# Mutating a minibinder against a Glycomyces SUKH-3 immunity protein

The target was a SUKH-3 immunity protein from Glycomyces.

Target sequence: MPTGDRADYASGQPLSSEVVRTLQVFLAGDDPVCSALRAQIPFARVVGGCECGCPSVGLEVDHPLVGPAPSLASPVVLGSYDDGTHNLVLFTDDGYLSSLELGYVSDEVPTVWPDPAILVRTSLHR

Starting binder sequence: QSEEERILNERYEILSQVALKNLKHPSFVRRMRDELEDIIRTSEDPDLAAEALRLLEQIDEYKRSQ

Predicted complex (target, then binder):
Amino acid sequence: MPTGDRADYASGQPLSSEVVRTLQVFLAGDDPVCSALRAQIPFARVVGGCECGCPSVGLEVDHPLVGPAPSLASPVVLGSYDDGTHNLVLFTDDGYLSSLELGYVSDEVPTVWPDPAILVRTSLHR
Amino acid sequence: QSEEERILNERYEILSQVALKNLKHPSFVRRMRDELEDIIRTSEDPDLAAEALRLLEQIDEYKRSQ
């Protein structure tokens, strides 16, 4: 159930098709964490951006509608784009999508998501 | 080590690979600081907490030099 002024902004801003596609590629794995986070995408909304003008987004998932990722309180998933200049970090809070950050090393701030077809997910598991 | 401590180590390993490459990215820096502070507060391993504190100090030094 939506609450107060946040209920009047209840769904937040919709995810852009670029964010959805990026999350779908980034979370394409068959493991329980990827499966749970991917299931959250339809229930996620944009709740913030970056003042730098990059396409990074803060996310909020409507917790009653979908469950959290299993076992881990805050998995951080790292990827890289094969152009060598960008990386991608997905942050979670309590197993829910919390932000999707486009990292960059250049002085020029990216304003669009790179094509997710060139994204390479990096696992740091041991 | 405990499962909780293993998770904190994994989080730190990811953060340590990206933090200093993204210092010009304000929302990333804010989130990184929050993550590192959480590791410092919750870790039972003084070496991990010290590593996380050193990285946090590097981030803060960069911001002060702006």
């Amino acid at each position: 159930m939506p609450t107060g002024d946040r209920a009047d902004y209840a769904s937040g801003q919709p995810l852009s098709s670029e964010v959805v596609r990026t999350l779908q590629v980034f979370l394409a794995g068959d493991d329980p964490v990827c499966s749970a986070l991917r299931a959250q995408i339809p229930f996620a909304r944009v709740v913030g951006g970056c003042e730098c003008g990059c396409p990074s987004v803060g996310l909020e998932v409507d917790h009653p509608l979908v469950g959290p990722a299993p076992s881990l309180a805050s998995p951080v998933v790292l990827g890289s784009y094969d152009d060598g200049t960008h990386n991608l970090v997905l942050f979670t809070d309590d197993g829910y999508l919390s932000s999707l950050e486009l990292g960059y090393v250049s002085d020029e701030v990216p304003t669009v998501w790179p094509d997710p077809a060139i994204l390479v997910r990096t696992s740091l598991h041991r | 080590q405990s499962e909780e401590e293993r998770i904190l180590n994994e989080r730190y390993e990811i953060l340590s690979q990206v933090a200093l490459k993204n210092l010009k990215h304000p929302s990333f820096v804010r989130r990184m600081r929050d993550e590192l502070e959480d590791i410092i507060r919750t870790s039972e391993d003084p070496d991990l907490a010290a590593e996380a504190l050193r990285l946090l100090e590097q981030i803060d030094e960069y911001k002060r030099s702006q």

All structures and binding effects described here were computed, not measured.

## 1. Arginine 6 to glutamate

Arg6, in the binder's first helix, had no lasting contact with the target. Mutating it to glutamate had essentially no effect on predicted binding. Glu6 also stayed clear of the target, probably explaining why the charge reversal mattered little. The starting sequence remained the working design.

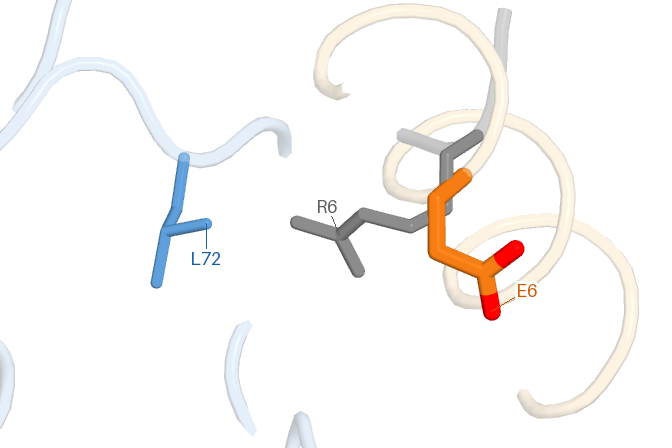
Arginine 6 to glutamate with target Leu72; the old side chain is gray, the new one orange and target residues blue. The close-ups each come from a single predicted structure, whose polar contacts are dashed; the description keeps to bonds found in a majority of the models.

## 2. Asparagine 22 to serine, glutamate 35 to asparagine

Asn22, in the loop after the binder's first helix, lay against target Gly103 and hydrogen-bonded to the target's Tyr104 backbone. Glu35, in the second helix, touched target Phe91 near the target's like-charged Asp93. Following these mutations, the target was predicted to be bound less well than by the working design.

Both new residues only grazed the target. Serine may be too short for the backbone hydrogen bond, although neither mutation was tested alone.

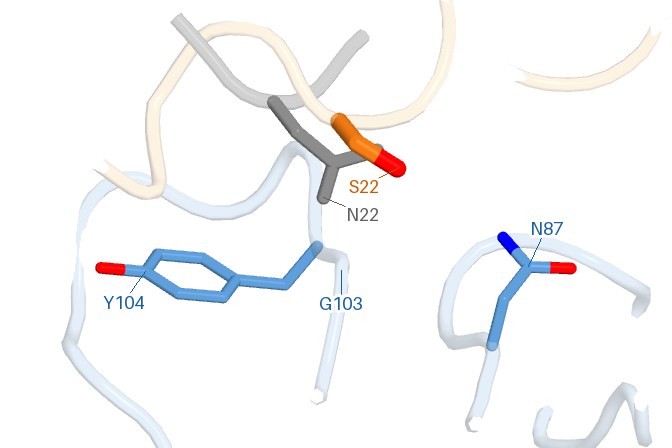
Asparagine 22 to serine, with target Asn87, Gly103 and Tyr104.

## 3. Glutamate 10 to asparagine, lysine 21 to leucine

In the binder's first helix, Glu10 brushed target Leu124 and His125, while Lys21 brushed target Tyr104 and Val105. Relative to the working design, the mutations made the modelled interaction much stronger, and both were carried forward.

Asn10 lightly touched target His125 and Arg126, and Leu21 kept the lysine's neighbours. Such faint contacts did not explain the gain or show which mutation produced it.

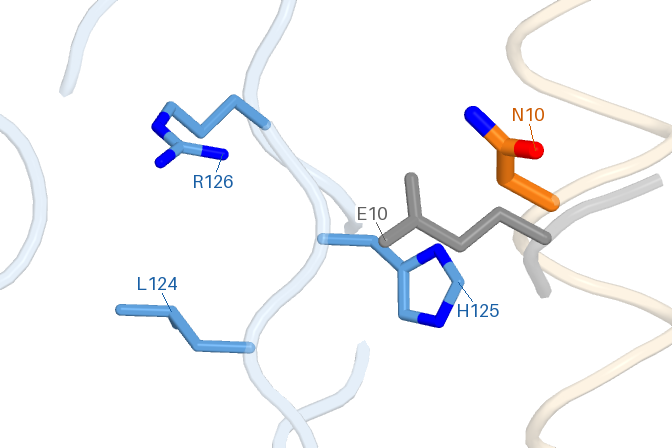
Glutamate 10 to asparagine, with target Leu124, His125 and Arg126.

## 4. Arginine 31 to proline

Arg31, in the binder's second helix, rested on target Phe91, formed a salt bridge with target Asp93 and hydrogen-bonded to target Ser98. According to the prediction, the proline variant bound far worse than the working design.

It could not be placed reliably on the target. Proline offers neither arginine's charge nor the backbone amide hydrogen a helix needs, so both contacts and fold may have suffered.

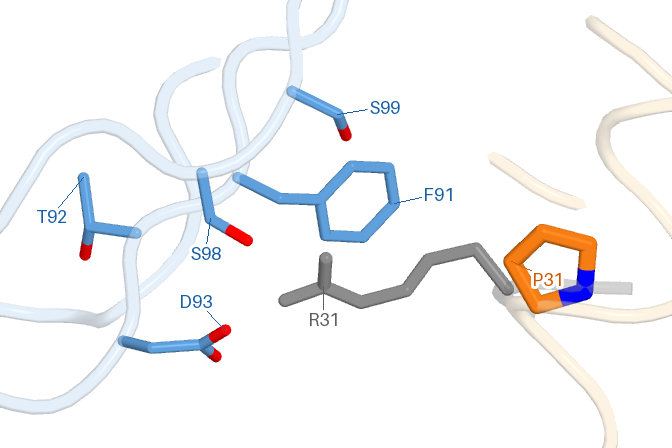
Arginine 31 to proline, overlaid on the earlier pose, with target Phe91, Asp93 and Ser98.

## 5. Proline 26 to threonine, arginine 30 to proline

Pro26, at the start of the binder's second helix, sat against target Cys50, Glu51 and Cys52. A turn later, Arg30 formed a salt bridge with target Glu51. The mutations greatly weakened predicted binding.

Thr26 touched only target Glu51, and Pro30 made no lasting contact. Proline generally suits the start of a helix better than its middle, so strain may have compounded these losses.

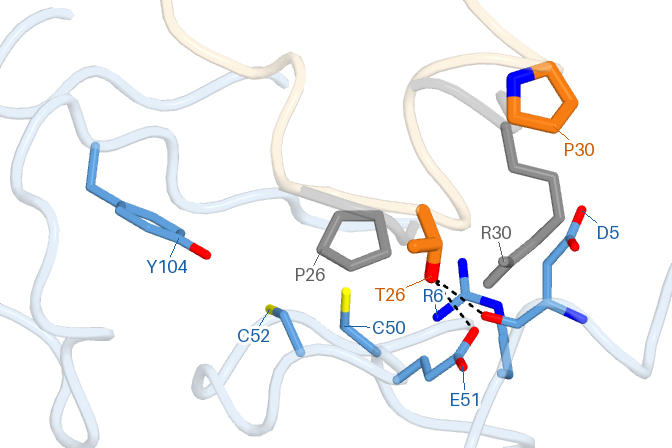
Proline 26 to threonine and arginine 30 to proline, with target Cys50, Glu51 and Cys52.

## 6. Asparagine 10 to glutamate, arginine 31 to glutamine

Binder Asn10 skimmed target His125 and Arg126, while binder Arg31 engaged target Phe91, Asp93 and Ser98. Following these mutations, the target was expected to be bound far less well than by the working design.

The restored Glu10 remained peripheral. Gln31 still touched target Phe91 but lost the salt bridge and hydrogen bond. A shorter, neutral side chain there plausibly hurt, though the reversion may also have contributed.

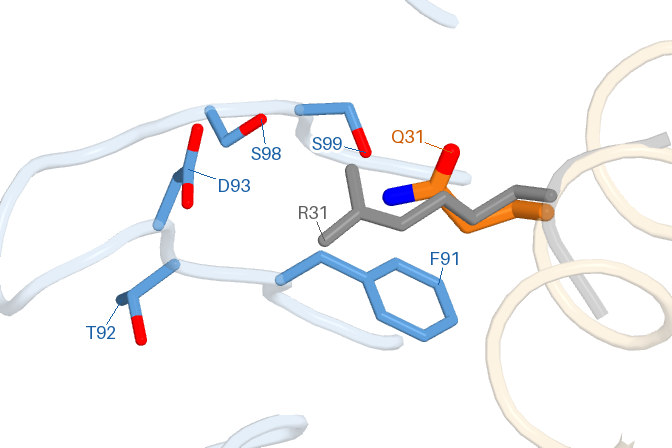
Arginine 31 to glutamine, with target Phe91, Asp93 and Ser98.

## 7. Arginine 11 to lysine, proline 26 to methionine

Arg11, in the binder's first helix, lay across target Pro75 and Val76, and binder Pro26 met the target's Cys50–Cys52 loop. Relative to the working design, the mutations made the computed interaction much weaker.

No reliable binding geometry emerged. Flexible methionine may start the helix less well than rigid proline, but the lysine could also have been responsible.

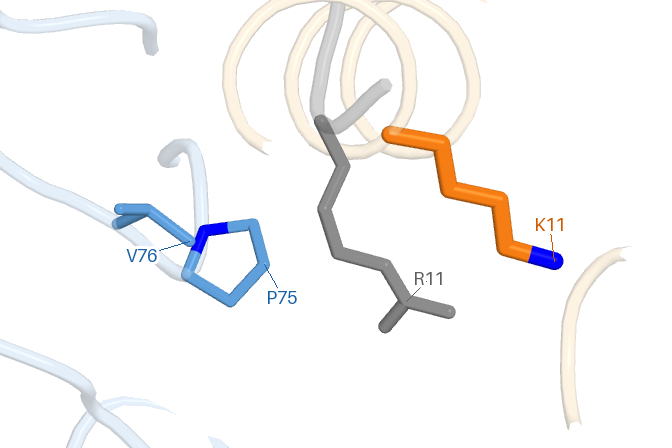
Arginine 11 to lysine, overlaid on the earlier pose, with target Pro75 and Val76.

## 8. Glutamine 17 to tyrosine, asparagine 22 to isoleucine

Gln17, in the binder's first helix, touched target Leu78. Binder Asn22 hydrogen-bonded to the target's Asn87 and Tyr104 backbone. The variant was predicted to bind far worse than the working design.

Its placement was too uncertain to read contacts from. Isoleucine's side chain cannot hydrogen-bond, which offers one explanation; tyrosine's bulk offers another.

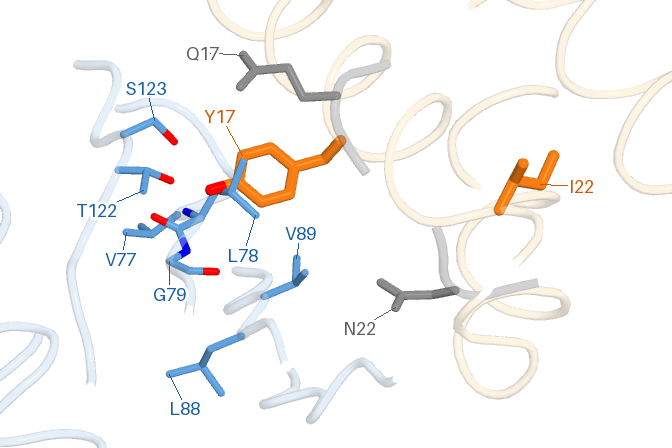
Glutamine 17 to tyrosine and asparagine 22 to isoleucine, overlaid on the earlier pose, with target Leu78, Val89 and Ser123.

## 9. Leucine 15 to isoleucine, serine 27 to glutamate

Binder Leu15, in the first helix, contacted target Val76 and Phe91. Ser27, in the second, touched target Cys50 and hydrogen-bonded to target Glu101. The mutations sharply weakened modelled binding.

Ile15 met target Pro75 instead, and Glu27 lost the hydrogen bond. Repulsion from the target's acidic Glu101 was a plausible cause, inseparable here from the altered hydrophobic packing.

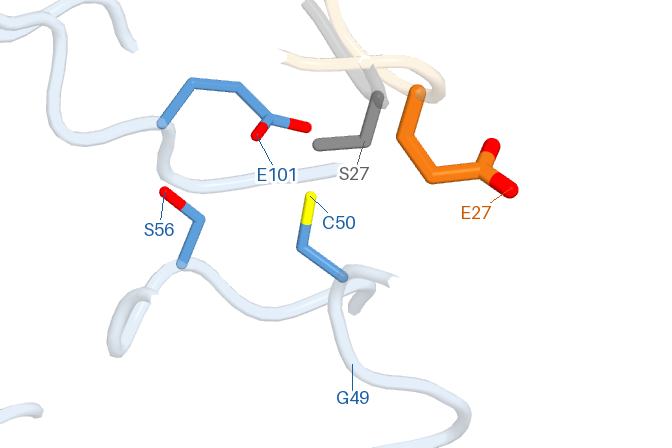
Serine 27 to glutamate, with target Gly49, Cys50 and Glu101.

## 10. Phenylalanine 28 to leucine

Phe28, in the binder's second helix, pressed against target strand residues Val89, Phe91 and Glu101. Following the mutation, the target was predicted to be bound better than by the working design, and Leu28 was adopted.

Leucine kept the same partners, while binder Leu21 settled against target Val105. The smaller hydrophobic side chain may have let the surfaces fit more closely.

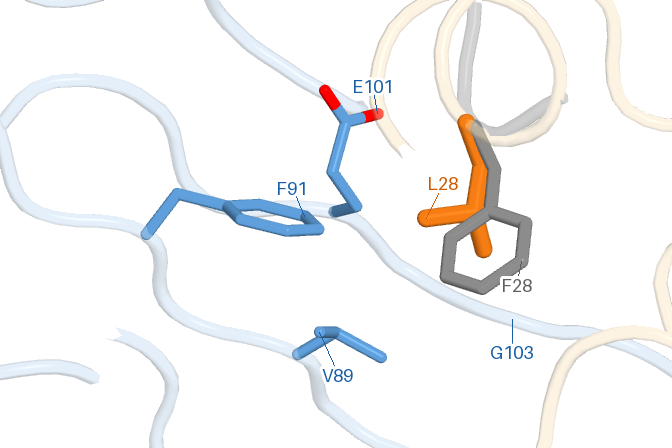
Phenylalanine 28 to leucine, with target Val89, Phe91 and Glu101.

## 11. Glutamine 17 to glutamate, leucine 53 to glutamine

Binder Gln17 rested on target Leu78, whereas Leu53, in the binder's third helix, had no lasting target contact. Relative to the working design, the mutations made the predicted interaction stronger, and both were kept.

Glu17 retained the packing and added a salt bridge to target Arg126, while Gln53 stayed outside the interface. The charge pair was a likely contributor, but no variant isolated it.

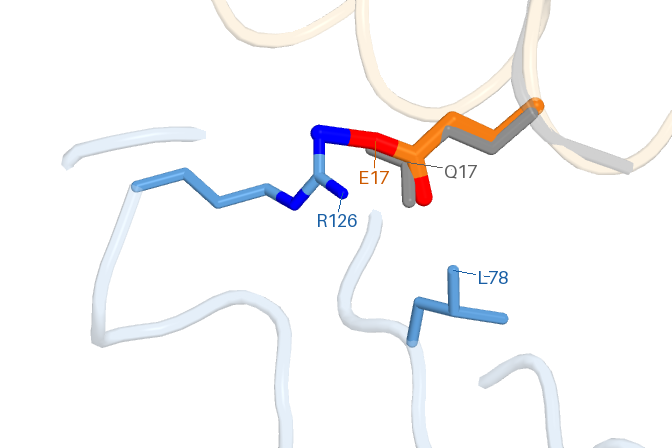
Glutamine 17 to glutamate, with target Leu78 and Arg126.

## 12. Arginine 31 to tyrosine

Binder Arg31 still contacted target Phe91, Asp93 and Ser98. According to the prediction, the tyrosine variant bound far worse than the working design.

Tyr31 kept only target Phe91, and binder Glu17 and Arg30 lost their salt bridges too. As with glutamine, packing alone apparently could not replace arginine's charge and hydrogen bonding.

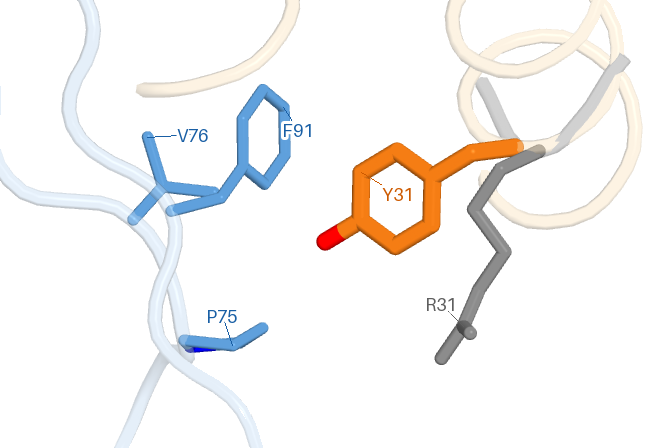
Arginine 31 to tyrosine, with the old binder overlaid on the new pose beside target Pro75, Val76 and Phe91.

## 13. Arginine 30 to histidine

Binder Arg30 paired with target Glu51. Mutating it to histidine greatly weakened computed binding.

His30 found no stable partner, and the first helix lost contact with target Pro75 and Ser123. Histidine, shorter and mostly neutral, probably could not sustain the salt bridge.

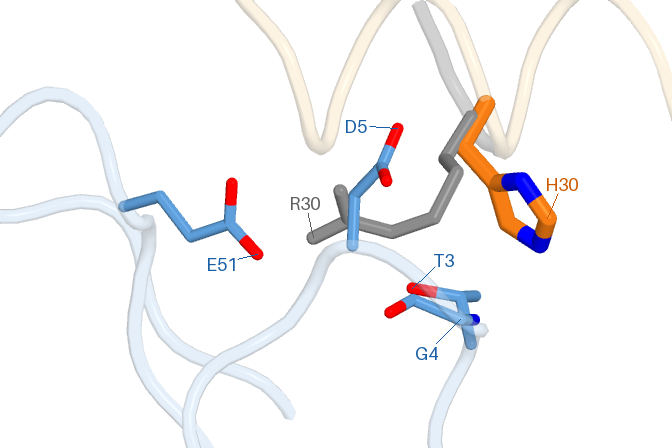
Arginine 30 to histidine, with target Asp5 and Glu51.

## 14. Arginine 30 to methionine

Methionine next replaced binder Arg30, the partner of target Glu51. Following this mutation, the target was expected to be bound less well than by the working design.

Met30 made no lasting contact, and binder Glu17 lost its salt bridge. Length without positive charge seemed insufficient, although the contacts did not explain why methionine cost less than histidine.

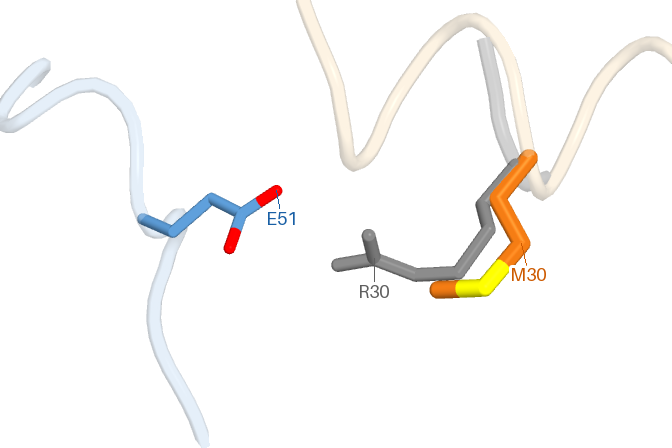
Arginine 30 to methionine, with target Glu51.

## 15. Lysine 24 to arginine

Lys24, in the binder's loop, formed a salt bridge with target Asp107, and its backbone hydrogen-bonded to target Tyr104. Relative to the working design, arginine made the modelled interaction weaker.

Arg24 preserved both interactions and added packing against the aspartate, so the contacts left the decline unexplained.

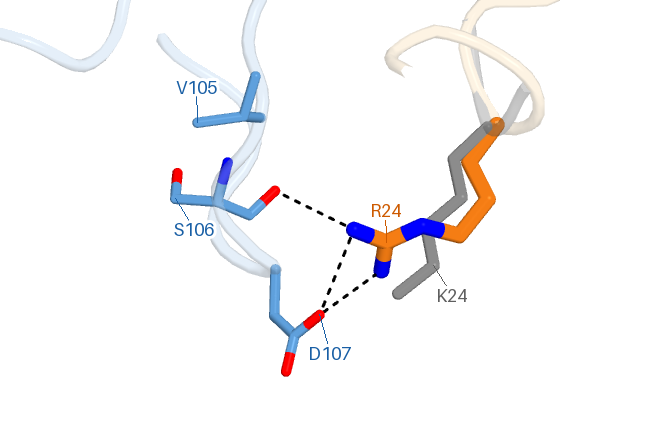
Lysine 24 to arginine, with target Val105, Ser106 and Asp107.

## 16. Lysine 24 to histidine, arginine 30 to phenylalanine

Binder Lys24 and Arg30 paired with target Asp107 and Glu51, respectively. The variant was predicted to bind far worse than the working design.

His24 touched target Tyr104 and hydrogen-bonded to its backbone, while Phe30 found no steady partner. Both salt bridges vanished, along with that of binder Glu17, probably accounting together for much of the loss.

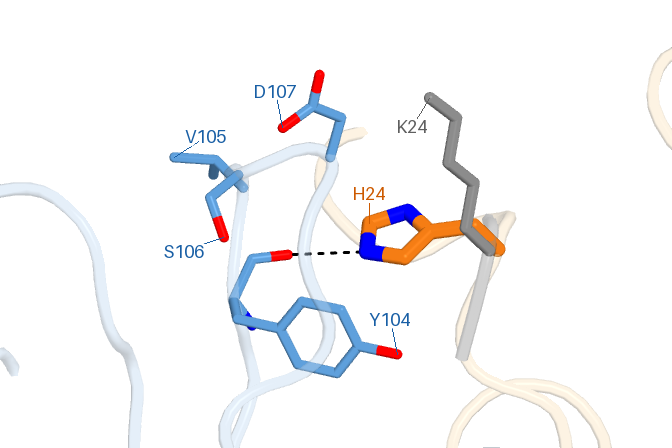
Lysine 24 to histidine, with target Tyr104 and Asp107.

## What the target wants from a binder

The best design was variant 11, predicted to bind far better than the start through a confidently modelled interface. It had acquired Asn10, Glu17, Leu21, Leu28 and Gln53.

Final binder sequence: QSEEERILNNRYEILSEVALLNLKHPSLVRRMRDELEDIIRTSEDPDLAAEAQRLLEQIDEYKRSQ

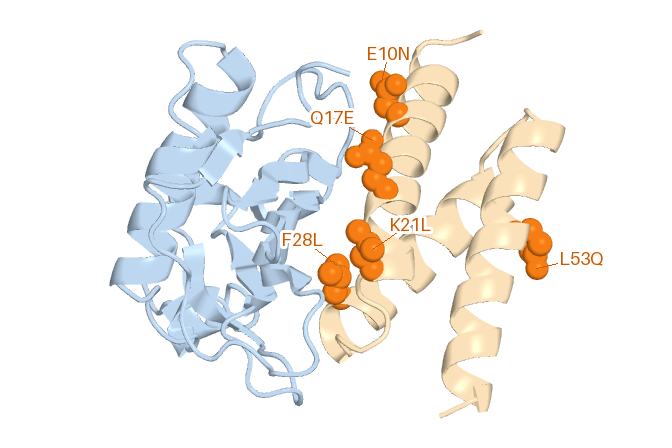
The final complex, with the target pale blue, the binder pale orange and mutated side chains as orange spheres.

The predictions favored hydrophobic binder residues over the target's strands: Ile14 and Leu15 on target Val76, Val18 on target Leu78, and leucine rather than phenylalanine at position 28 on target Val89 and Phe91. Around these they favored complementary charges, pairing binder Lys24, Arg30, Arg31 and possibly Glu17 with target Asp107, Glu51, Asp93 and Arg126, respectively.

They also favored keeping the binder's rigid Pro26 and small, hydrogen-bonding Asn22 and Ser27, though these were changed only in double mutations. Likewise, binder Asn10 and Leu21 arrived together, ultimately meeting the target's Ala73 backbone and Val105. Binder His25 hydrogen-bonded to the target's Ser56 and Leu102 backbone but was never varied.

The predictions argued against removing the charge at binder position 30 or 31, putting proline inside the second helix and, less certainly, placing an acid beside target Glu101. Even the conservative mutation of lysine 24 to arginine carried a predicted cost.